Side-chain replacements in a minibinder against a Halanaerobium protein

The target was the putative Se/S carrier protein-like domain-containing protein from Halanaerobium.

Target sequence: MNSGIKITEGKRSLNKLRKNNNSYYVIIFQSKEDSIKAEKILKENEIEYKIIPLPDVIEADCGRTIKIEKNLKEVLDIIIKYNIIYKEMYRVELKDNDIEFYKI

Starting binder: SEIEALYLKATEEARQIRARALRAQLDGDPEGIERAIQEFKEFLKNLPPEVRNKEFDDILRRIEELRNQ

A model of the two together, with the target as the first chain:
């Protein structure tokens, strides 16, 4: 059984995590409506994103999540400017044998 | 219900402050992080007891941890 998928909170500097080329962010939503509204705003602001299914290790009511691979600064600016509603955000680190999730 | 509406508004405000704190940390802006911490503490002071829960305290702790990074 692979036990390498973990959820951990706030243990690593965001700057340290950005130096790891095998990392990205996921935004978790409470509802499909919130996810679709957030996607529209990101698209209108030309933010690169992908729609992915909810990672298995995360409990949430909405299975539609947004993956951000770069430019977290711009995403945060857009979230603030438009008051984007989301439930939680994770930094995902892809290690050789593990995927680790860090709440940010 | 009226309590649910208060809770939703509180969670929206908490997310805004947290987003500003994360943005400040990415900018290497310790004064921005301190402003976010004080803003969240003030938010907690003004939060009706009926909607206050451990989640908000956990968010404050995570924002305070940015100070050390």
């Amino acid at each position: 059984m692979n036990s390498g998928i973990k959820i951990t909170e706030g243990k690593r500097s965001l700057n340290k995590l950005r130096k790891n080329n095998n990392s990205y962010y996921v935004i978790i939503f409470q509802s499909k409506e919130d996810s679709i509204k957030a996607e529209k705003i990101l698209k209108e602001n030309e933010i690169e994103y992908k729609i992915i299914p909810l990672p298995d290790v995360i409990e949430a009511d909405c299975g539609r999540t947004i993956k951000i691979e770069k430019n977290l600064k711009e995403v945060l600016d857009i979230i603030i400017k438009y008051n984007i509603i989301y439930k939680e955000m994770y930094r995902v680190e892809l290690k050789d044998n593990d995927i680790e999730f860090y709440k940010i | 219900s009226e309590i649910e509406a208060l809770y939703l508004k509180a969670t929206e405000e908490a997310r805004q402050i947290r987003a500003r704190a994360l943005r400040a940390q990415l900018d290497g802006d310790p004064e921005g992080i301190e402003r976010a911490i004080q803003e969240f503490k003030e938010f907690l002071k003004n939060l009706p007891p009926e909607v206050r829960n451990k989640e908000f305290d956990d968010i404050l702790r995570r924002i305070e941890e940015l100070r050390n990074q």

All structures and outcomes here were computed predictions, not experimental measurements.

Mutant 1. Target binding was modelled for R15L+R18Y, and the result was a loss relative to the starting design. Binder Arg15 had rested on target Ile85 and Tyr86, while binder Arg18 had paired with Glu88 and hydrogen-bonded to the Ile104 backbone. The binder now docked differently, with Leu15 against target Leu72 and Lys73 and Tyr18 against Leu76, Asp77 and Ile80. Either replacement could have unsettled the original pose.

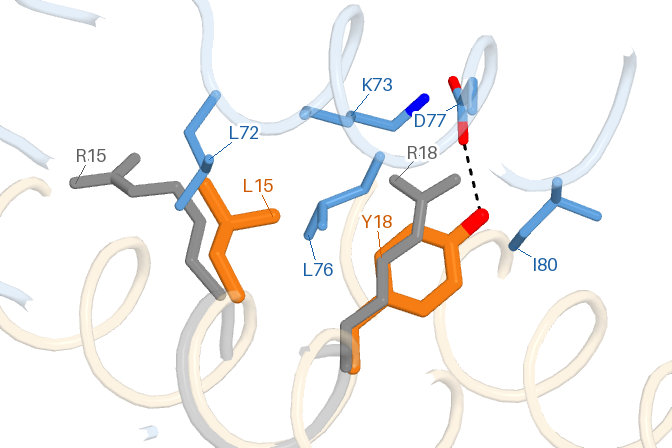
R15L+R18Y near target Leu72, Lys73, Leu76, Asp77 and Ile80, with the old binder laid onto the new pose, old side chains gray, new ones orange and target residues blue. The close-ups each come from a single predicted structure, whose polar contacts are dashed; the text follows the consensus of the predictions, so the two can differ.

Mutant 2. The predicted outcome of D27H for target engagement was a loss. Binder Asp27 had formed a salt bridge with target Lys73, whereas histidine merely lay against that lysine. This suggested that the negative charge mattered.

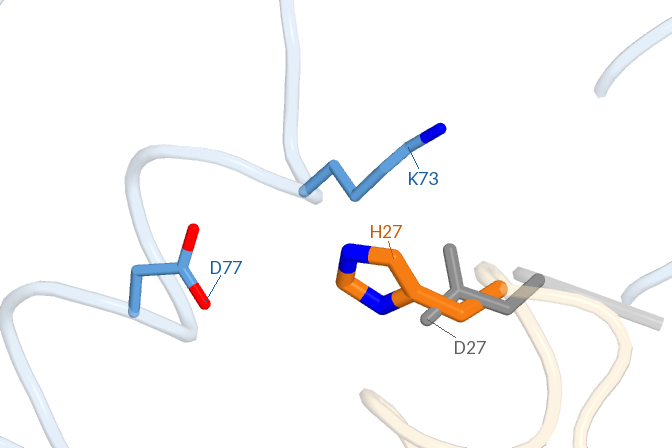
D27H with target Lys73 and Asp77.

Mutant 3. Q25R yielded a binder predicted to be about equivalent to the running best. Glutamine and arginine both leaned on target Leu14, which offered the added charge no partner.

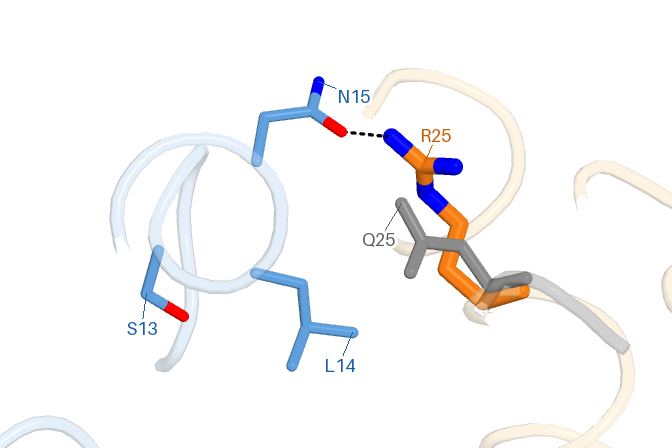
Q25R with target Ser13, Leu14 and Asn15.

Mutant 4. Following E65M, the binder was expected to bind about as strongly as before. Glu65, in the binder's third helix, had only grazed target Gly10. Methionine settled against target Lys11, but this loop contact brought no evident benefit.

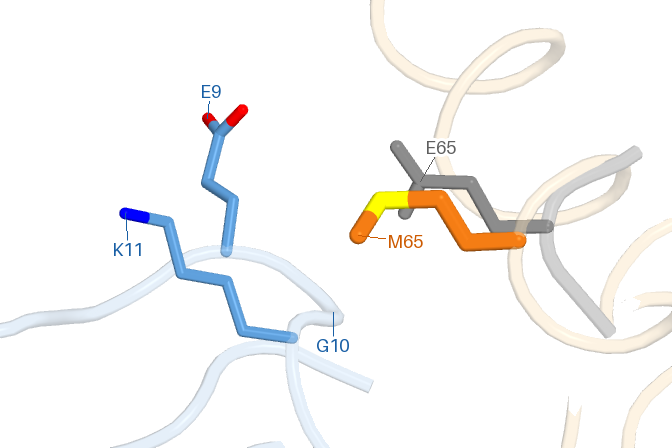
E65M with target Glu9, Gly10 and Lys11.

Mutant 5. For Q69S, computed binding was roughly at parity with the running best. The binder's terminal Gln69 had rested on target Ser13, and the shorter serine only brushed Lys11 and Ser13. The original contact apparently contributed little.

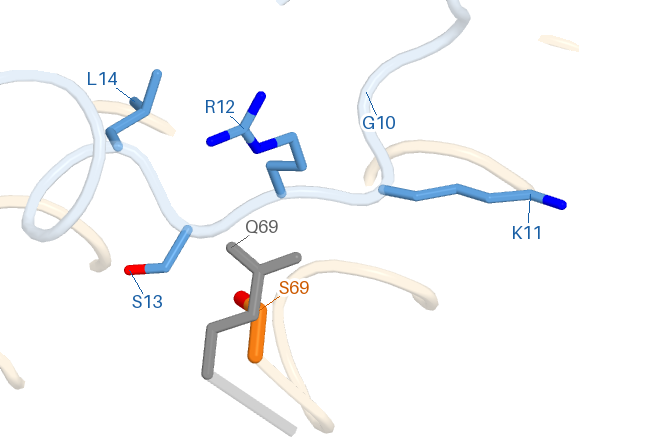
Q69S beside the target stretch from Gly10 to Leu14.

Mutant 6. The modelled outcome of R23I+Q25D was essentially no change. Binder Ile23 kept the arginine's packing against target Lys73, Leu76 and Asp77, shedding both a salt bridge to Asp77 and a like-charge approach to Lys73, effects that may have cancelled. Binder Asp25 let go of target Leu14.

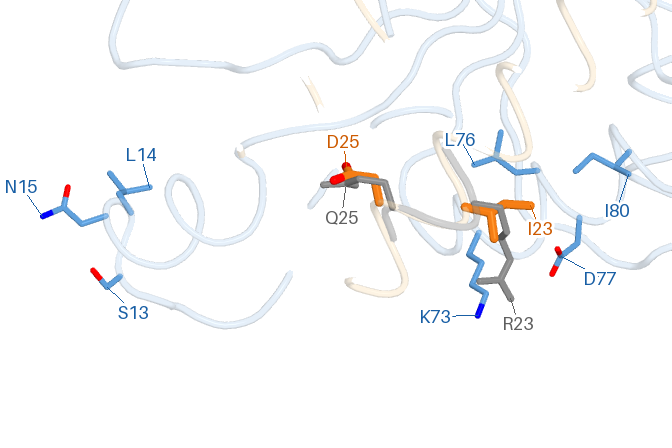
R23I+Q25D with target Leu14, Lys73, Leu76, Asp77 and Ile80.

Mutant 7. R20K yielded a looser predicted binder. Lysine lay on target Ile80 as arginine had, and binder Glu12 and Arg15 even gained contacts with target Ile85 and Lys87. The contacts did not explain the loss.

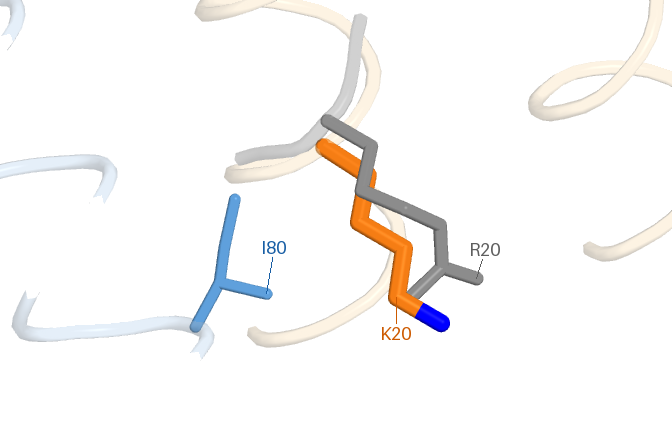
R20K with target Ile80.

Mutant 8. Following R18L, the binder was predicted to bind more strongly, and this mutant became the running best. Binder Leu18 only skimmed target Tyr86 and Ile104, giving up the arginine's salt bridge to Glu88 and hydrogen bond to the Ile104 backbone. However, binder Arg15 now reached target Glu88 and hydrogen-bonded to the Lys87 backbone, and binder Glu12 met Ile85. Removing one of two nearby arginines may have let the other settle into a better position.

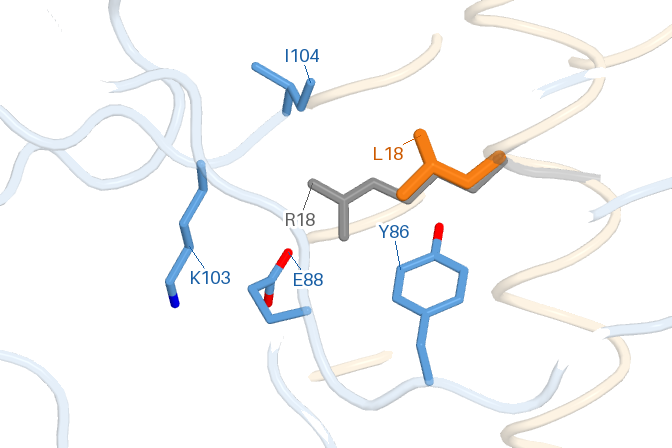
R18L with target Tyr86, Glu88, Lys103 and Ile104.

Mutant 9. Binding was computed for R20A, and it fell below the running best. Alanine scarcely reached target Ile80, which binder Arg20 had covered. Since lysine had also fared worse, length alone seemed insufficient, and arginine's broad, flat end may have suited this surface.

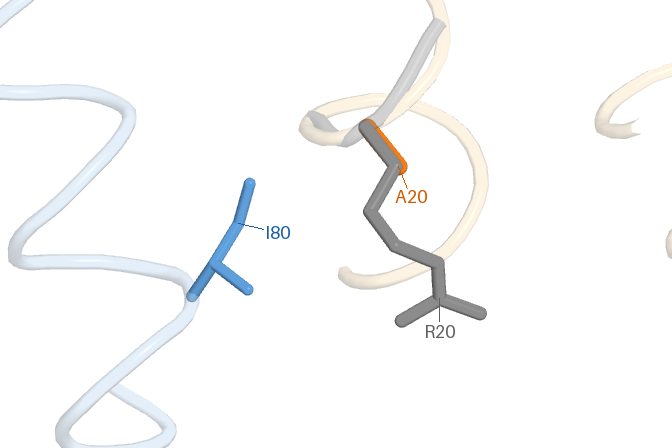
R20A with target Ile80.

Mutant 10. The predicted outcome of E12H+Q25A was an improvement, and both replacements were carried forward. Binder His12 kept the glutamate's contact with target Ile85, and also lay against Asn83 and hydrogen-bonded to it. Binder Gln25 had no stable contact in the running best, and alanine lightly touched target Leu14 and Leu17. Elsewhere, binder Gln16 traded its hydrogen bond to target Asn83 for one to the Ile84 backbone, Arg15 left Glu88 and gained a backbone hydrogen bond with Tyr86, and Leu26 reached Leu17. A closer fit along the target's Asn83 loop was a plausible cause, but neither replacement was tried alone.

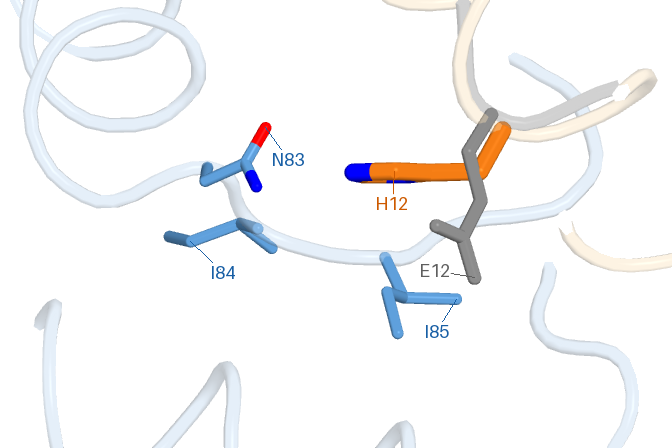
E12H with target Asn83, Ile84 and Ile85.

Mutant 11. L60Y yielded a binder modelled as comparable to the running best. Neither side chain at this third-helix position made a lasting contact with the target.

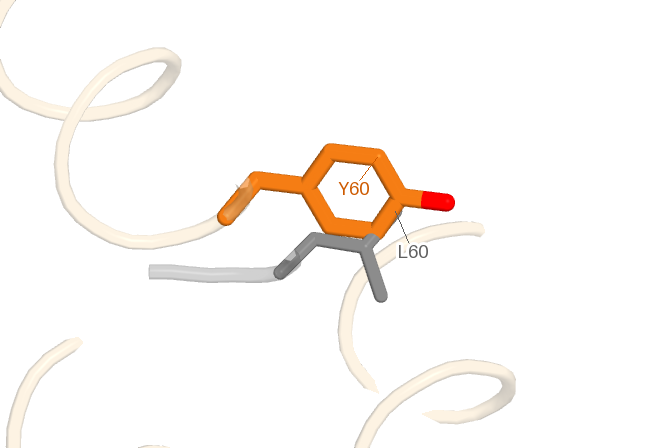
L60Y, with no target residue close enough to be drawn.

Mutant 12. Following Q16R+Q69R, the binder was expected to bind far more weakly. Binder Gln16 had hydrogen-bonded to the backbones of target Ile79 and Ile84, and the longer arginine bonded instead to Asn83 and the Ile80 backbone. Binder Arg69 lost the glutamine's packing on target Ser13 and Leu14 and its hydrogen bond to the Leu14 backbone. Two positive charges added against a lysine-rich target may also have hurt, although the blame could not be apportioned.

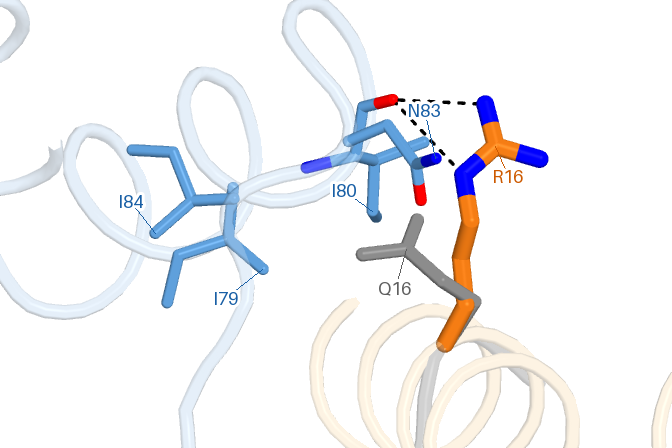
Q16R with target Ile79, Ile80, Asn83 and Ile84.

Mutant 13. When A19E was modelled, the result was a large loss of binding relative to the running best. Binder Ala19 had sat against target Ile80, and with glutamate no reliable pose emerged. A larger, charged side chain probably could not be buried against this hydrophobic surface.

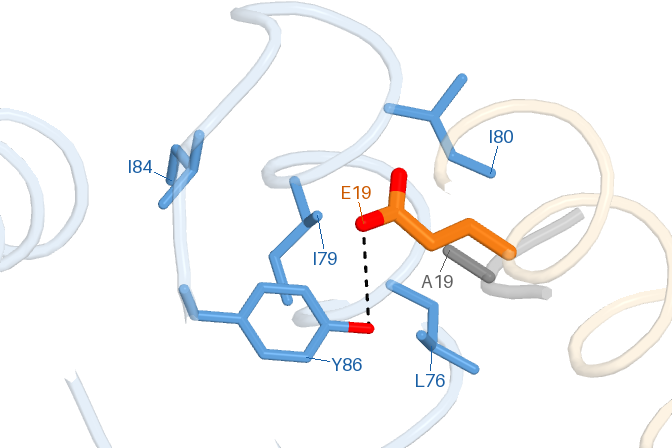
A19E with target Leu76, Ile79, Ile80, Ile84 and Tyr86.

Mutant 14. The computed outcome of A25I+Q69H for target engagement was a loss. Binder Ile25 stayed marginal, grazing target Leu17 and Arg18. Binder His69 moved from target Ser13 and Leu14 to Asn15 and Arg18, hydrogen-bonding to Asn15. Binder Arg15 also lost its backbone hydrogen bond with target Tyr86, hinting at a shift across the interface that could not be assigned to either replacement.

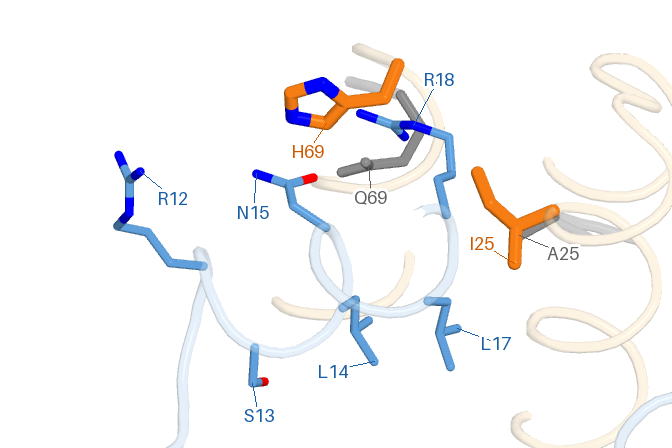
A25I+Q69H with target Ser13, Leu14, Asn15, Leu17 and Arg18.

Mutant 15. Q16L yielded a binder predicted to roughly match the running best. Leucine could not keep the glutamine's hydrogen bonds to the target backbone, but it nestled against Ile79 and Asn83, while binder His12 switched its hydrogen bond to the Asn83 backbone. Nonpolar packing apparently compensated, so those bonds were not indispensable.

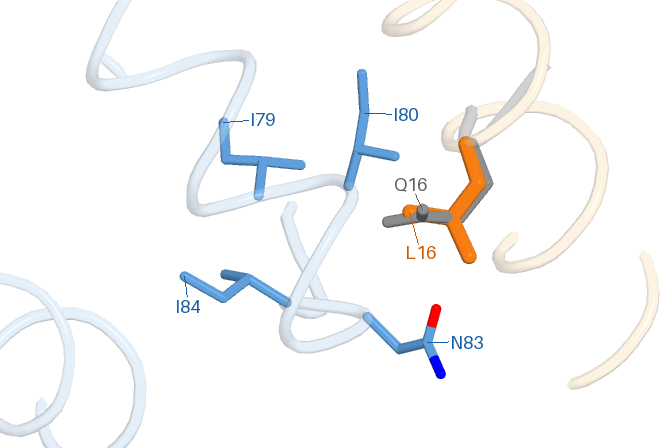
Q16L with target Ile79, Ile80, Asn83 and Ile84.

Mutant 16. Following E4R+L8E, modelled binding was about as strong as before. Both positions lay early in the binder's first helix and had no consistent target contact before or after.

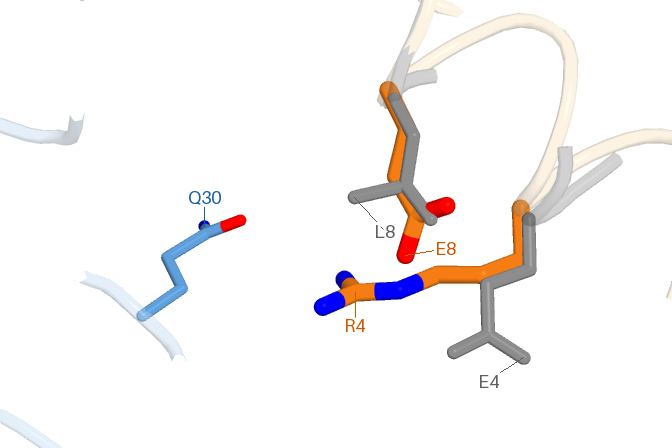
E4R+L8E with target Gln30.

Mutant 17. Binding was predicted for H12K+R15Q, and the result was a loss relative to the running best. Binder Lys12 still met target Ile85 but lacked the histidine's hold on Asn83. Binder Gln15 hydrogen-bonded to target Tyr86 and the Lys87 backbone, yet lost the arginine's packing on Lys87 and its bond to the Tyr86 backbone. Binder Gln16 also released the target Ile84 backbone. The pair seemed to loosen the fit along this stretch, with neither share isolated.

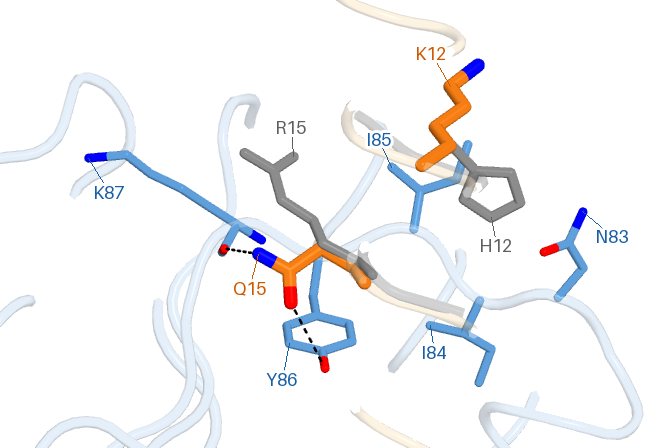
H12K+R15Q with target Asn83, Ile84, Ile85, Tyr86 and Lys87.

The best design overall was mutant 10, carrying E12H+R18L+Q25A. It had a confidently modelled interface and was predicted to bind far better than the starting design.

Final binder: SEIEALYLKATHEARQILARALRAALDGDPEGIERAIQEFKEFLKNLPPEVRNKEFDDILRRIEELRNQ

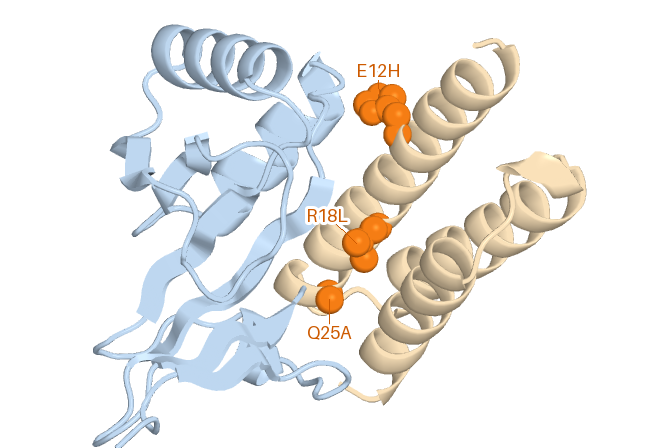
The final complex, with the target pale blue, the binder pale orange and side chains differing from the start as orange spheres.

The predictions favored a binder whose first helix covered the target's hydrophobic Leu72, Leu76 and Ile80 and made hydrogen bonds along Asn83 to Lys87. On the binder, they favored small Ala19 and long Arg20 against target Ile80, an acidic residue at 27 for target Lys73, and leucine over arginine at 18. Binder His12 and Arg15 supplied hydrogen bonds and Ala25 sat at the edge, although these positions' final residues were only tested in paired changes. Binder Leu22 and Leu26 provided nonpolar packing but were never varied.

Binder position 16 accepted glutamine or leucine, and position 23 tolerated isoleucine alongside Asp25. The replacements tried at 4, 8, 60 and 65 made little difference. The predictions argued most strongly against glutamate at 19 and the arginine pair at 16 and 69. They also disfavored lysine or alanine at 20, histidine at 27, and both pairs that removed Arg15.